We begin with a 90-residue helical minibinder that has no settled way of sitting on its target: the prediction cannot place it with confidence. That target is the Activator of Hsp90 ATPase homologue 1/2-like C-terminal domain-containing protein from Rhodobacterales. Nothing here comes from a binding measurement; every structure and effect is predicted.

Here is the target: MTEPIVKTIVVNAAPQRAFDVFVNRIAKWWPLDGHAVSAAQGQPALAVVIEPRVGGAVYETMFDGTRSDWGEVLVFEENKRLAFSWHPGTNKDRPTRVEVAFESQGDQQTKVTLTHSGWEVWATEASGKRTGYDSGWDHVLGECYARAVMN

And here is the starting binder: QDDEAADEREERAAERIYRVLQKMRKSDEPSPWALWMMVDLLERIEKKAKKSKKHHGKHGKYRKRRRRELWSLLYLLMRRSEEKERRKRQ

Folding the sequences together gives this model.
Amino acid sequence: MTEPIVKTIVVNAAPQRAFDVFVNRIAKWWPLDGHAVSAAQGQPALAVVIEPRVGGAVYETMFDGTRSDWGEVLVFEENKRLAFSWHPGTNKDRPTRVEVAFESQGDQQTKVTLTHSGWEVWATEASGKRTGYDSGWDHVLGECYARAVMN
Amino acid sequence: QDDEAADEREERAAERIYRVLQKMRKSDEPSPWALWMMVDLLERIEKKAKKSKKHHGKHGKYRKRRRRELWSLLYLLMRRSEEKERRKRQ
Repeated sequence: MTEPIVKTIVVNAAPQRAFDVFVNRIAKWWPLDGHAVSAAQGQPALAVVIEPRVGGAVYETMFDGTRSDWGEVLVFEENKRLAFSWHPGTNKDRPTRVEVAFESQGDQQTKVTLTHSGWEVWATEASGKRTGYDSGWDHVLGECYARAVMN
Repeated sequence: QDDEAADEREERAAERIYRVLQKMRKSDEPSPWALWMMVDLLERIEKKAKKSKKHHGKHGKYRKRRRRELWSLLYLLMRRSEEKERRKRQ
């Protein structure tokens, strides 16, 4: 069974700030030393970028200066919804999909929902890969991103 | 020339992955996210290595044995990680 991963947090910021931090400040909050292709080689990534448009790249600048693509932006609804394909470290023939929705809760609060789906492309490896990302998103979204939004 | 530089970079990457895996073997808490990125990256490196046609002689045998050892260690660490995740759910 390879159902989507769904992570929901509430941050004390308006959707505009929650979206801006996610997209435009990702290099400041993404755990570059543990959750990047560079980290598989024991080095921190230098940066992560989301190009803010449909068809834009999601990529890291690796420790040695080379670019490693993680995916491509599929949906870009400013302040509301972002989706991108996800294939860090692998061939882009078998991407999964990450979608992030930003829903106002009033009073300068935003419900941020991350959905990571498409695990069937990995067939027998899907369950193991999903399990790793499930716990990984608790750290990346629930701790690193959340802290950055509230600072 | 570009192929030669790319081949050398991929060989160094495999060596770095090996060193990271050796460090993780000494640890009780391997990161599942990192392990899967290593699997993905190593699969890509091996695919490129097959296309390069540089597998001959003594050096080729050494590299193949090294990669086999690397995969064995990686699978061991993945089993440890899966066992740890299972215990968390109990």

Each mutant is built on the best design so far, the incumbent, and compared with it.

We first put phenylalanine in place of the binder's Trp33, on its second helix. Without a reliable pose, we cannot say what the tryptophan touches. The predicted outcome for engagement of the target is a loss. The mutant is also unplaced, so contacts offer no explanation, and tryptophan stays.

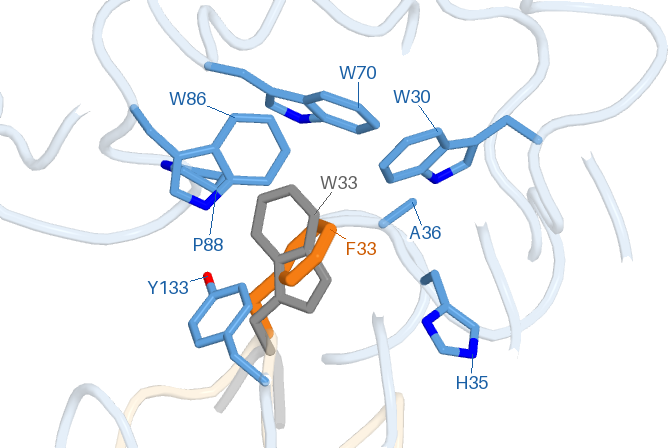
Phenylalanine in place of Trp33, with the old binder laid onto the new pose near target Trp30, His35, Trp86 and Tyr133; close-ups show the old side chain gray, the new one orange and target residues blue. Here and below, any dashes link polar atoms that lie close in one sampled model; some don't hold up in repeat predictions, and the text doesn't count them.

Now take valine in place of Ile17, on the first helix, again with no known partner. It would seem that this leaves predicted affinity about where it was. Trimming one carbon does not settle the pose, and we keep isoleucine.

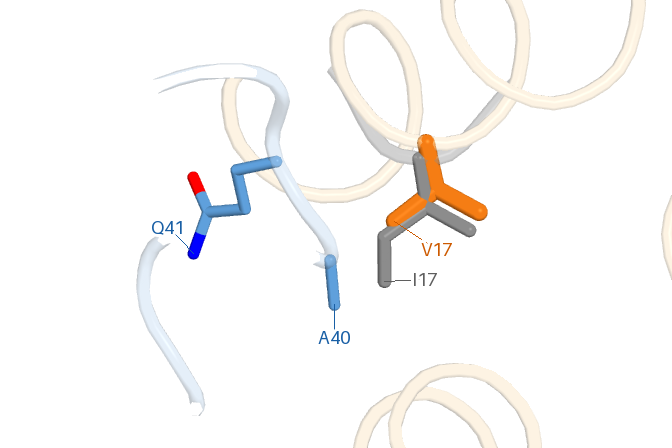
Valine in place of Ile17, with target Ala40 and Gln41.

We return to the still unplaced Trp33 and substitute aspartate. This is a predicted loss for binding. No dependable pose emerges, but both replacements hint that the large indole ring is useful here.

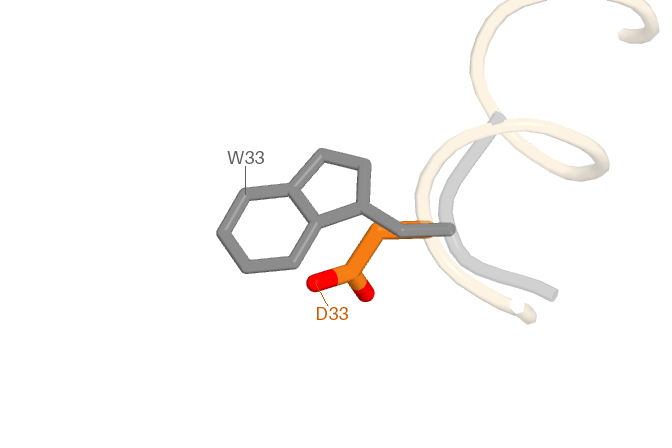
Aspartate in place of Trp33, with the old binder laid onto the new pose and no target residue close enough to draw.

Next comes asparagine in place of Arg9, a first-helix residue with no assignable contacts. In this mutant, interaction with the target is expected to be disfavoured. The pose remains uncertain. Asparagine suits helices less well than arginine, which may contribute.

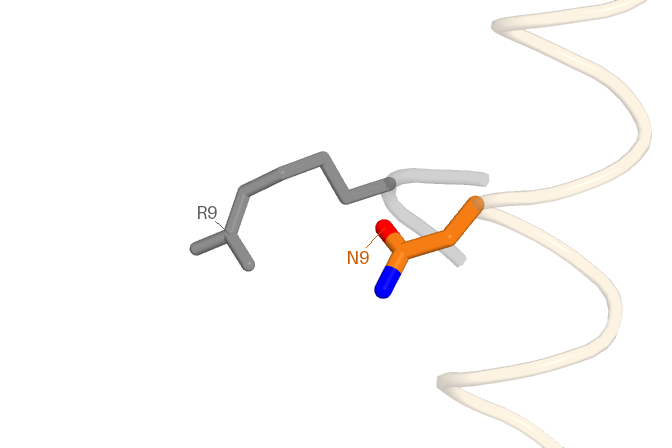
Asparagine in place of Arg9, with the old binder laid onto the new pose and no target residue close enough to draw.

On the third helix, we try histidine in place of Glu85, whose partners are likewise unknown. The computed outcome for engagement is a loss. We have no trustworthy interface to explain it, and the starting design remains the incumbent.

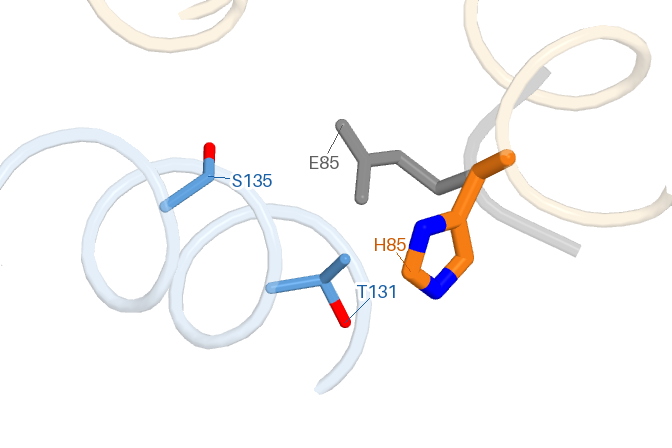
Histidine in place of Glu85, with target Thr131 and Ser135.

Consider isoleucine in place of Ala13, a small first-helix residue with no established contact. This appears to leave predicted affinity higher. The binder now takes a confident pose, with Ile13 resting against the target's Gln41. The larger nonpolar side chain probably reaches a surface that alanine cannot. This mutant becomes the incumbent.

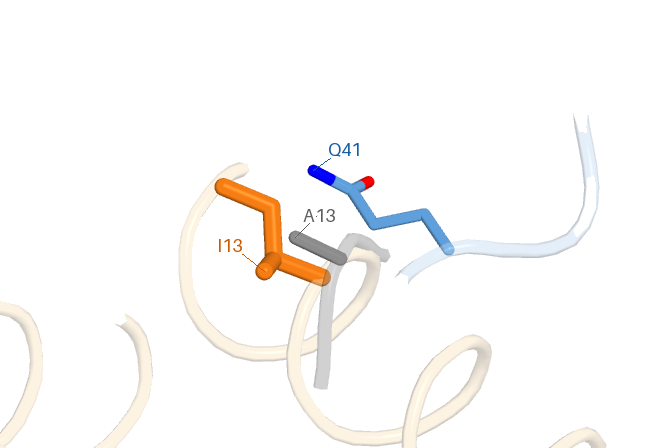
Isoleucine in place of Ala13, with target Gln41.

Now we put phenylalanine in place of Glu43, on the second helix. The glutamate forms a salt bridge with target Arg94, while lying near the like-charged Glu125. The substitution is a large predicted loss for binding. The pose becomes unreliable, plausibly because an aromatic ring cannot replace the charge pairing and is awkward among charged neighbours. Glutamate stays.

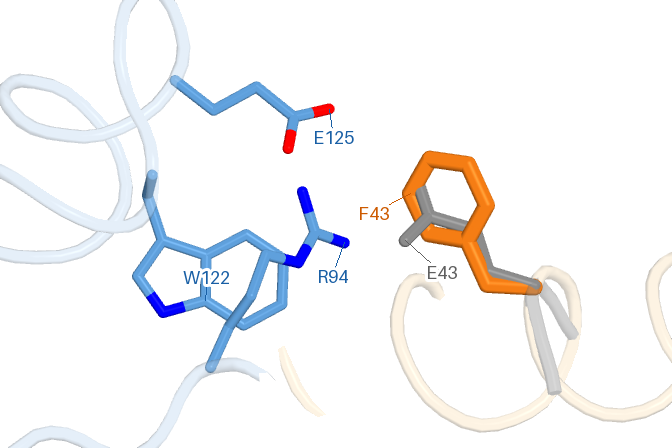
Phenylalanine in place of Glu43, with the mutant laid onto the earlier pose beside target Arg94, Trp122 and Glu125.

Back on the first helix, we try phenylalanine in place of Ile17, which just grazes target Ala40. With this mutant, the predicted interaction is disfavoured. Confidence in the pose disappears. Since the smaller valine made little difference earlier, the ring may be too bulky, and we retain isoleucine.

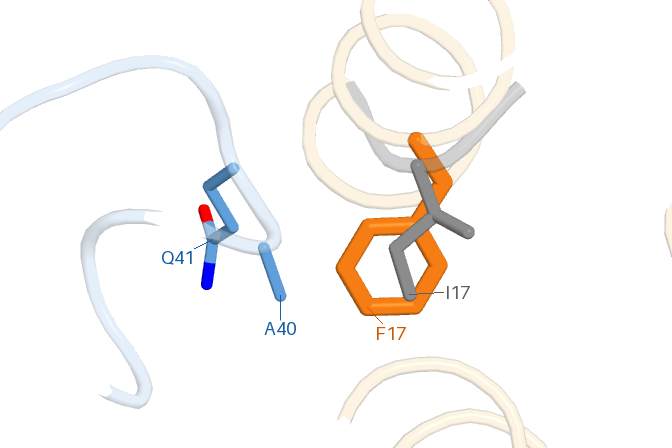
Phenylalanine in place of Ile17, with target Ala40 and Gln41.

What about arginine in place of Lys47? This second-helix lysine only brushes target Asn91 and Asp93. The modelled outcome for engagement is essentially no change. Arginine makes no persistent contact, so we are probably exchanging one positive charge for another at the rim. The incumbent stands.

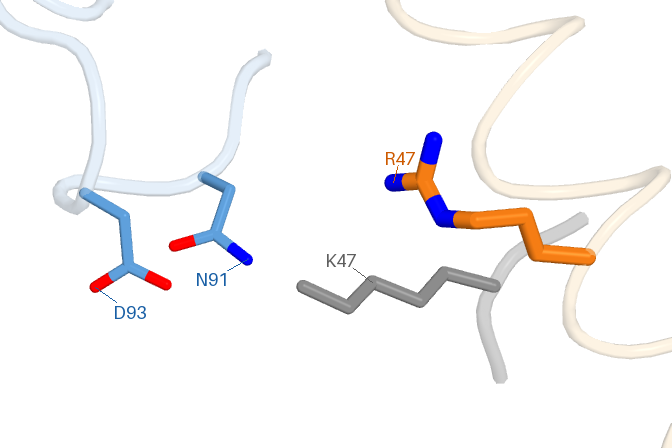
Arginine in place of Lys47, with target Asn91 and Asp93.

One turn back along that helix, we put glutamate in place of Arg44, which lies against target Thr90. It would seem that this raises predicted affinity. Glutamate keeps the Thr90 contact, while the binder's Leu41 gives up target Gln41 and gains Gly89, and its Lys47 ends up near the like-charged target Arg94. These contacts do not clearly explain the gain. Perhaps a negative charge better suits a surface bearing Arg94 and Lys129, although Glu44 forms no salt bridge. We carry it forward alongside Ile13.

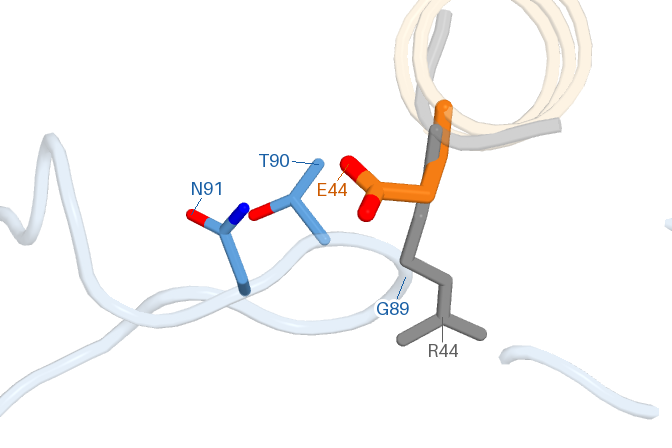
Glutamate in place of Arg44, with target Gly89, Thr90 and Asn91.

Next is tyrosine in place of the binder's Asp40, which meets target Thr90 and forms a salt bridge with Lys129. This is computed to be a heavy loss for binding. The mutant cannot be placed reliably. It likely suffers both from losing the charge pair and from having to accommodate a large ring, so aspartate stays.

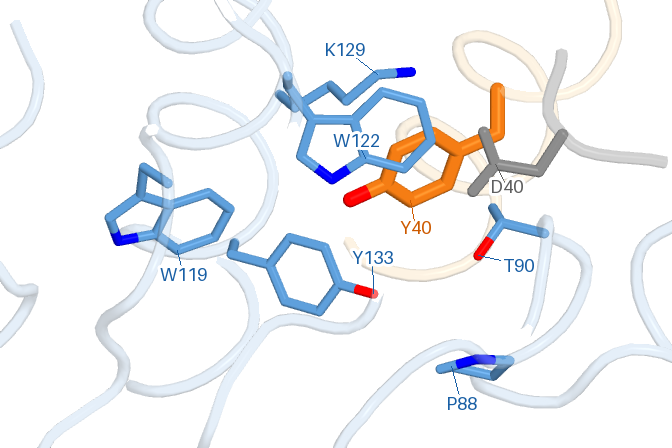
Tyrosine in place of Asp40, with target residues including Thr90, Trp122, Lys129 and Tyr133.

We revisit phenylalanine in place of Trp33, now in the current incumbent. Here the tryptophan nestles among the target's Trp30, His35, Trp86, Tyr133, Gly136, Trp137 and Val140. In the mutant, interaction is predicted to be strongly disfavoured. Phenylalanine keeps those partners except Trp30. This largely aromatic pocket seems to need the full indole to fill it, which would also fit the earlier losses at this position. We keep tryptophan.

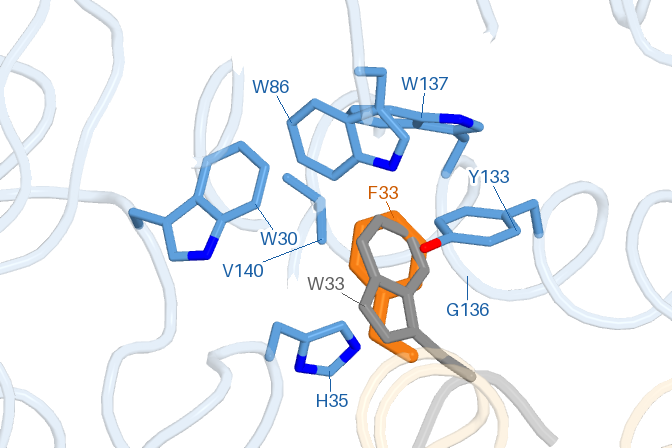
Phenylalanine in place of Trp33, with target Trp30, His35, Trp86, Tyr133, Gly136, Trp137 and Val140.

One helical turn along, we try glutamine in place of Trp36. This tryptophan lies across target Glu125, Gly128 and Lys129 and hydrogen-bonds to the Gly128 backbone. The predicted outcome for engagement is a large loss. Glutamine touches only Lys129, and the binder's Glu43 loses its salt bridge with Arg94. Glycine leaves a flat patch on a helix, which a broad ring presumably covers much better than a flexible chain. The incumbent holds.

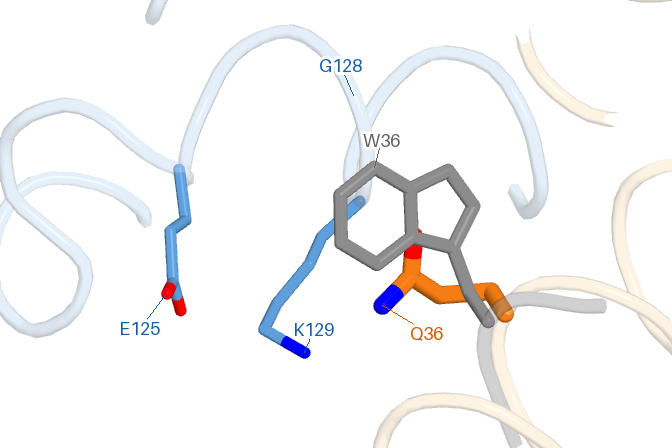
Glutamine in place of Trp36, with target Glu125, Gly128 and Lys129.

Now take alanine in place of Arg9, which makes only glancing contact with target Thr66. It appears that this leaves modelled affinity lower. Alanine has no lasting partner. It favours helices, so helix preference cannot account for both this loss and the one with asparagine. Arginine's length or charge may matter, though so faint a contact explains little. Arg9 stays.

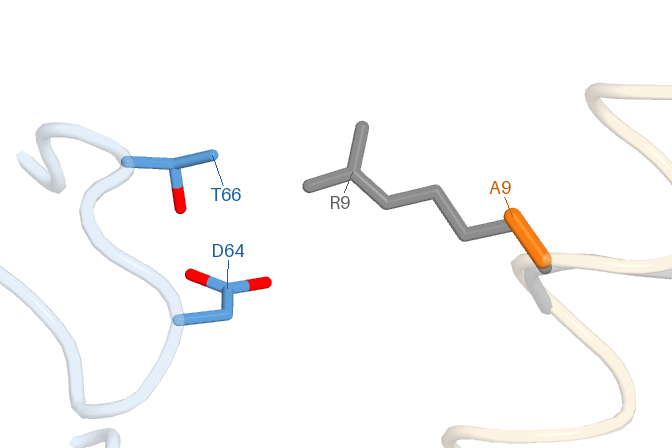
Alanine in place of Arg9, with target Asp64 and Thr66.

We turn to glutamate in place of Trp36, the residue covering target Glu125, Gly128 and Lys129. The substitution is a severe predicted loss for binding, and the pose is no longer dependable. As with glutamine, the missing ring is the likely cause, and repulsion from Glu125 may add to it. Tryptophan is retained.

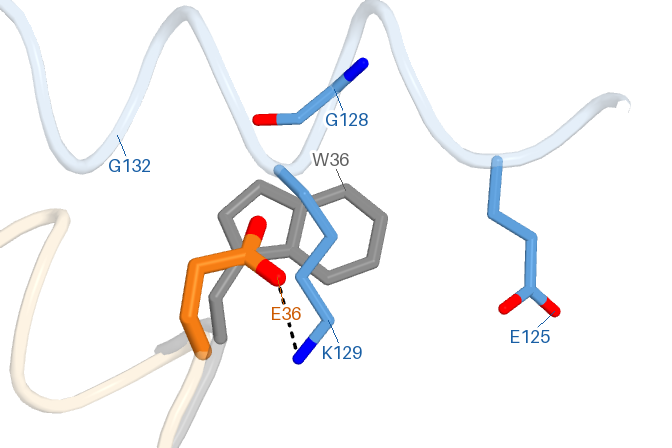
Glutamate in place of Trp36, with target Glu125, Gly128, Lys129 and Gly132.

Consider leucine in place of the binder's Ala34, on the second helix, where alanine scarcely reaches the target's Gly34. In this mutant, interaction is expected to be favoured. Leucine settles against target Gly34, Ala39 and Ala40. Those small residues probably leave room for a longer nonpolar side chain to fill. This becomes the incumbent.

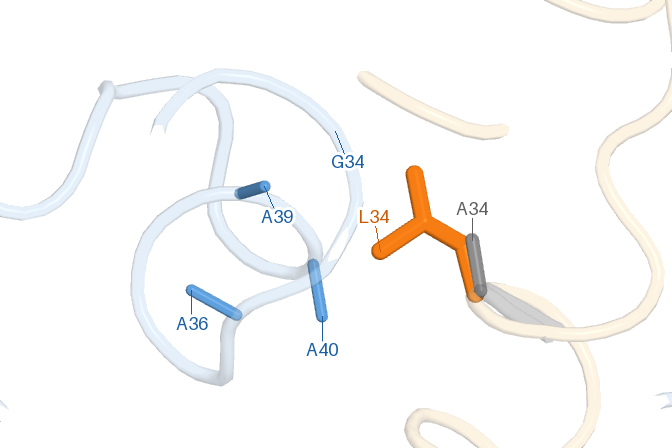
Leucine in place of Ala34, with target Gly34, Ala36, Ala39 and Ala40.

That mutant is our best design overall. It carries Ile13, Leu34 and Glu44, has a confidently modelled interface, and is predicted to bind far better than the starting design.

Its sequence is: QDDEAADEREERIAERIYRVLQKMRKSDEPSPWLLWMMVDLLEEIEKKAKKSKKHHGKHGKYRKRRRRELWSLLYLLMRRSEEKERRKRQ

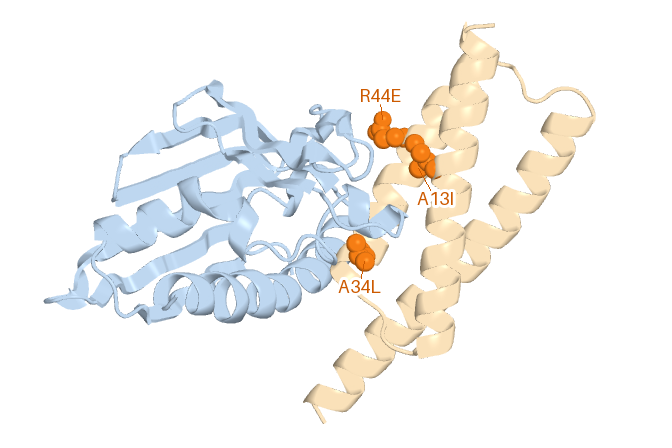
The whole final complex, with the target pale blue, the binder pale orange and the side chains that differ from the start as orange spheres.

So what does this target want? The predictions favor an interface carried by the binder's second helix, with tryptophan at 33 filling the aromatic pocket and tryptophan at 36 lying over target Gly128. They favor leucine at 34 against the target's small residues, with the binder's Pro32, Met37, Met38 and Leu41 providing further nonpolar contact. On the first helix, isoleucine at 13 joins Arg16 and Val20 around target Gln41, and arginine is preferred at 9, for unclear reasons.

They also favor acidic side chains along the second helix: aspartate at 40 to pair with target Lys129, glutamate at 44 beside Thr90, and glutamate at 43, although its salt bridge to Arg94 is absent from the final model. Position 47 accepts lysine or arginine. What the predictions warn against is shrinking either tryptophan, trading Asp40 or Glu43 for an aromatic ring, or putting a bulky ring at 17.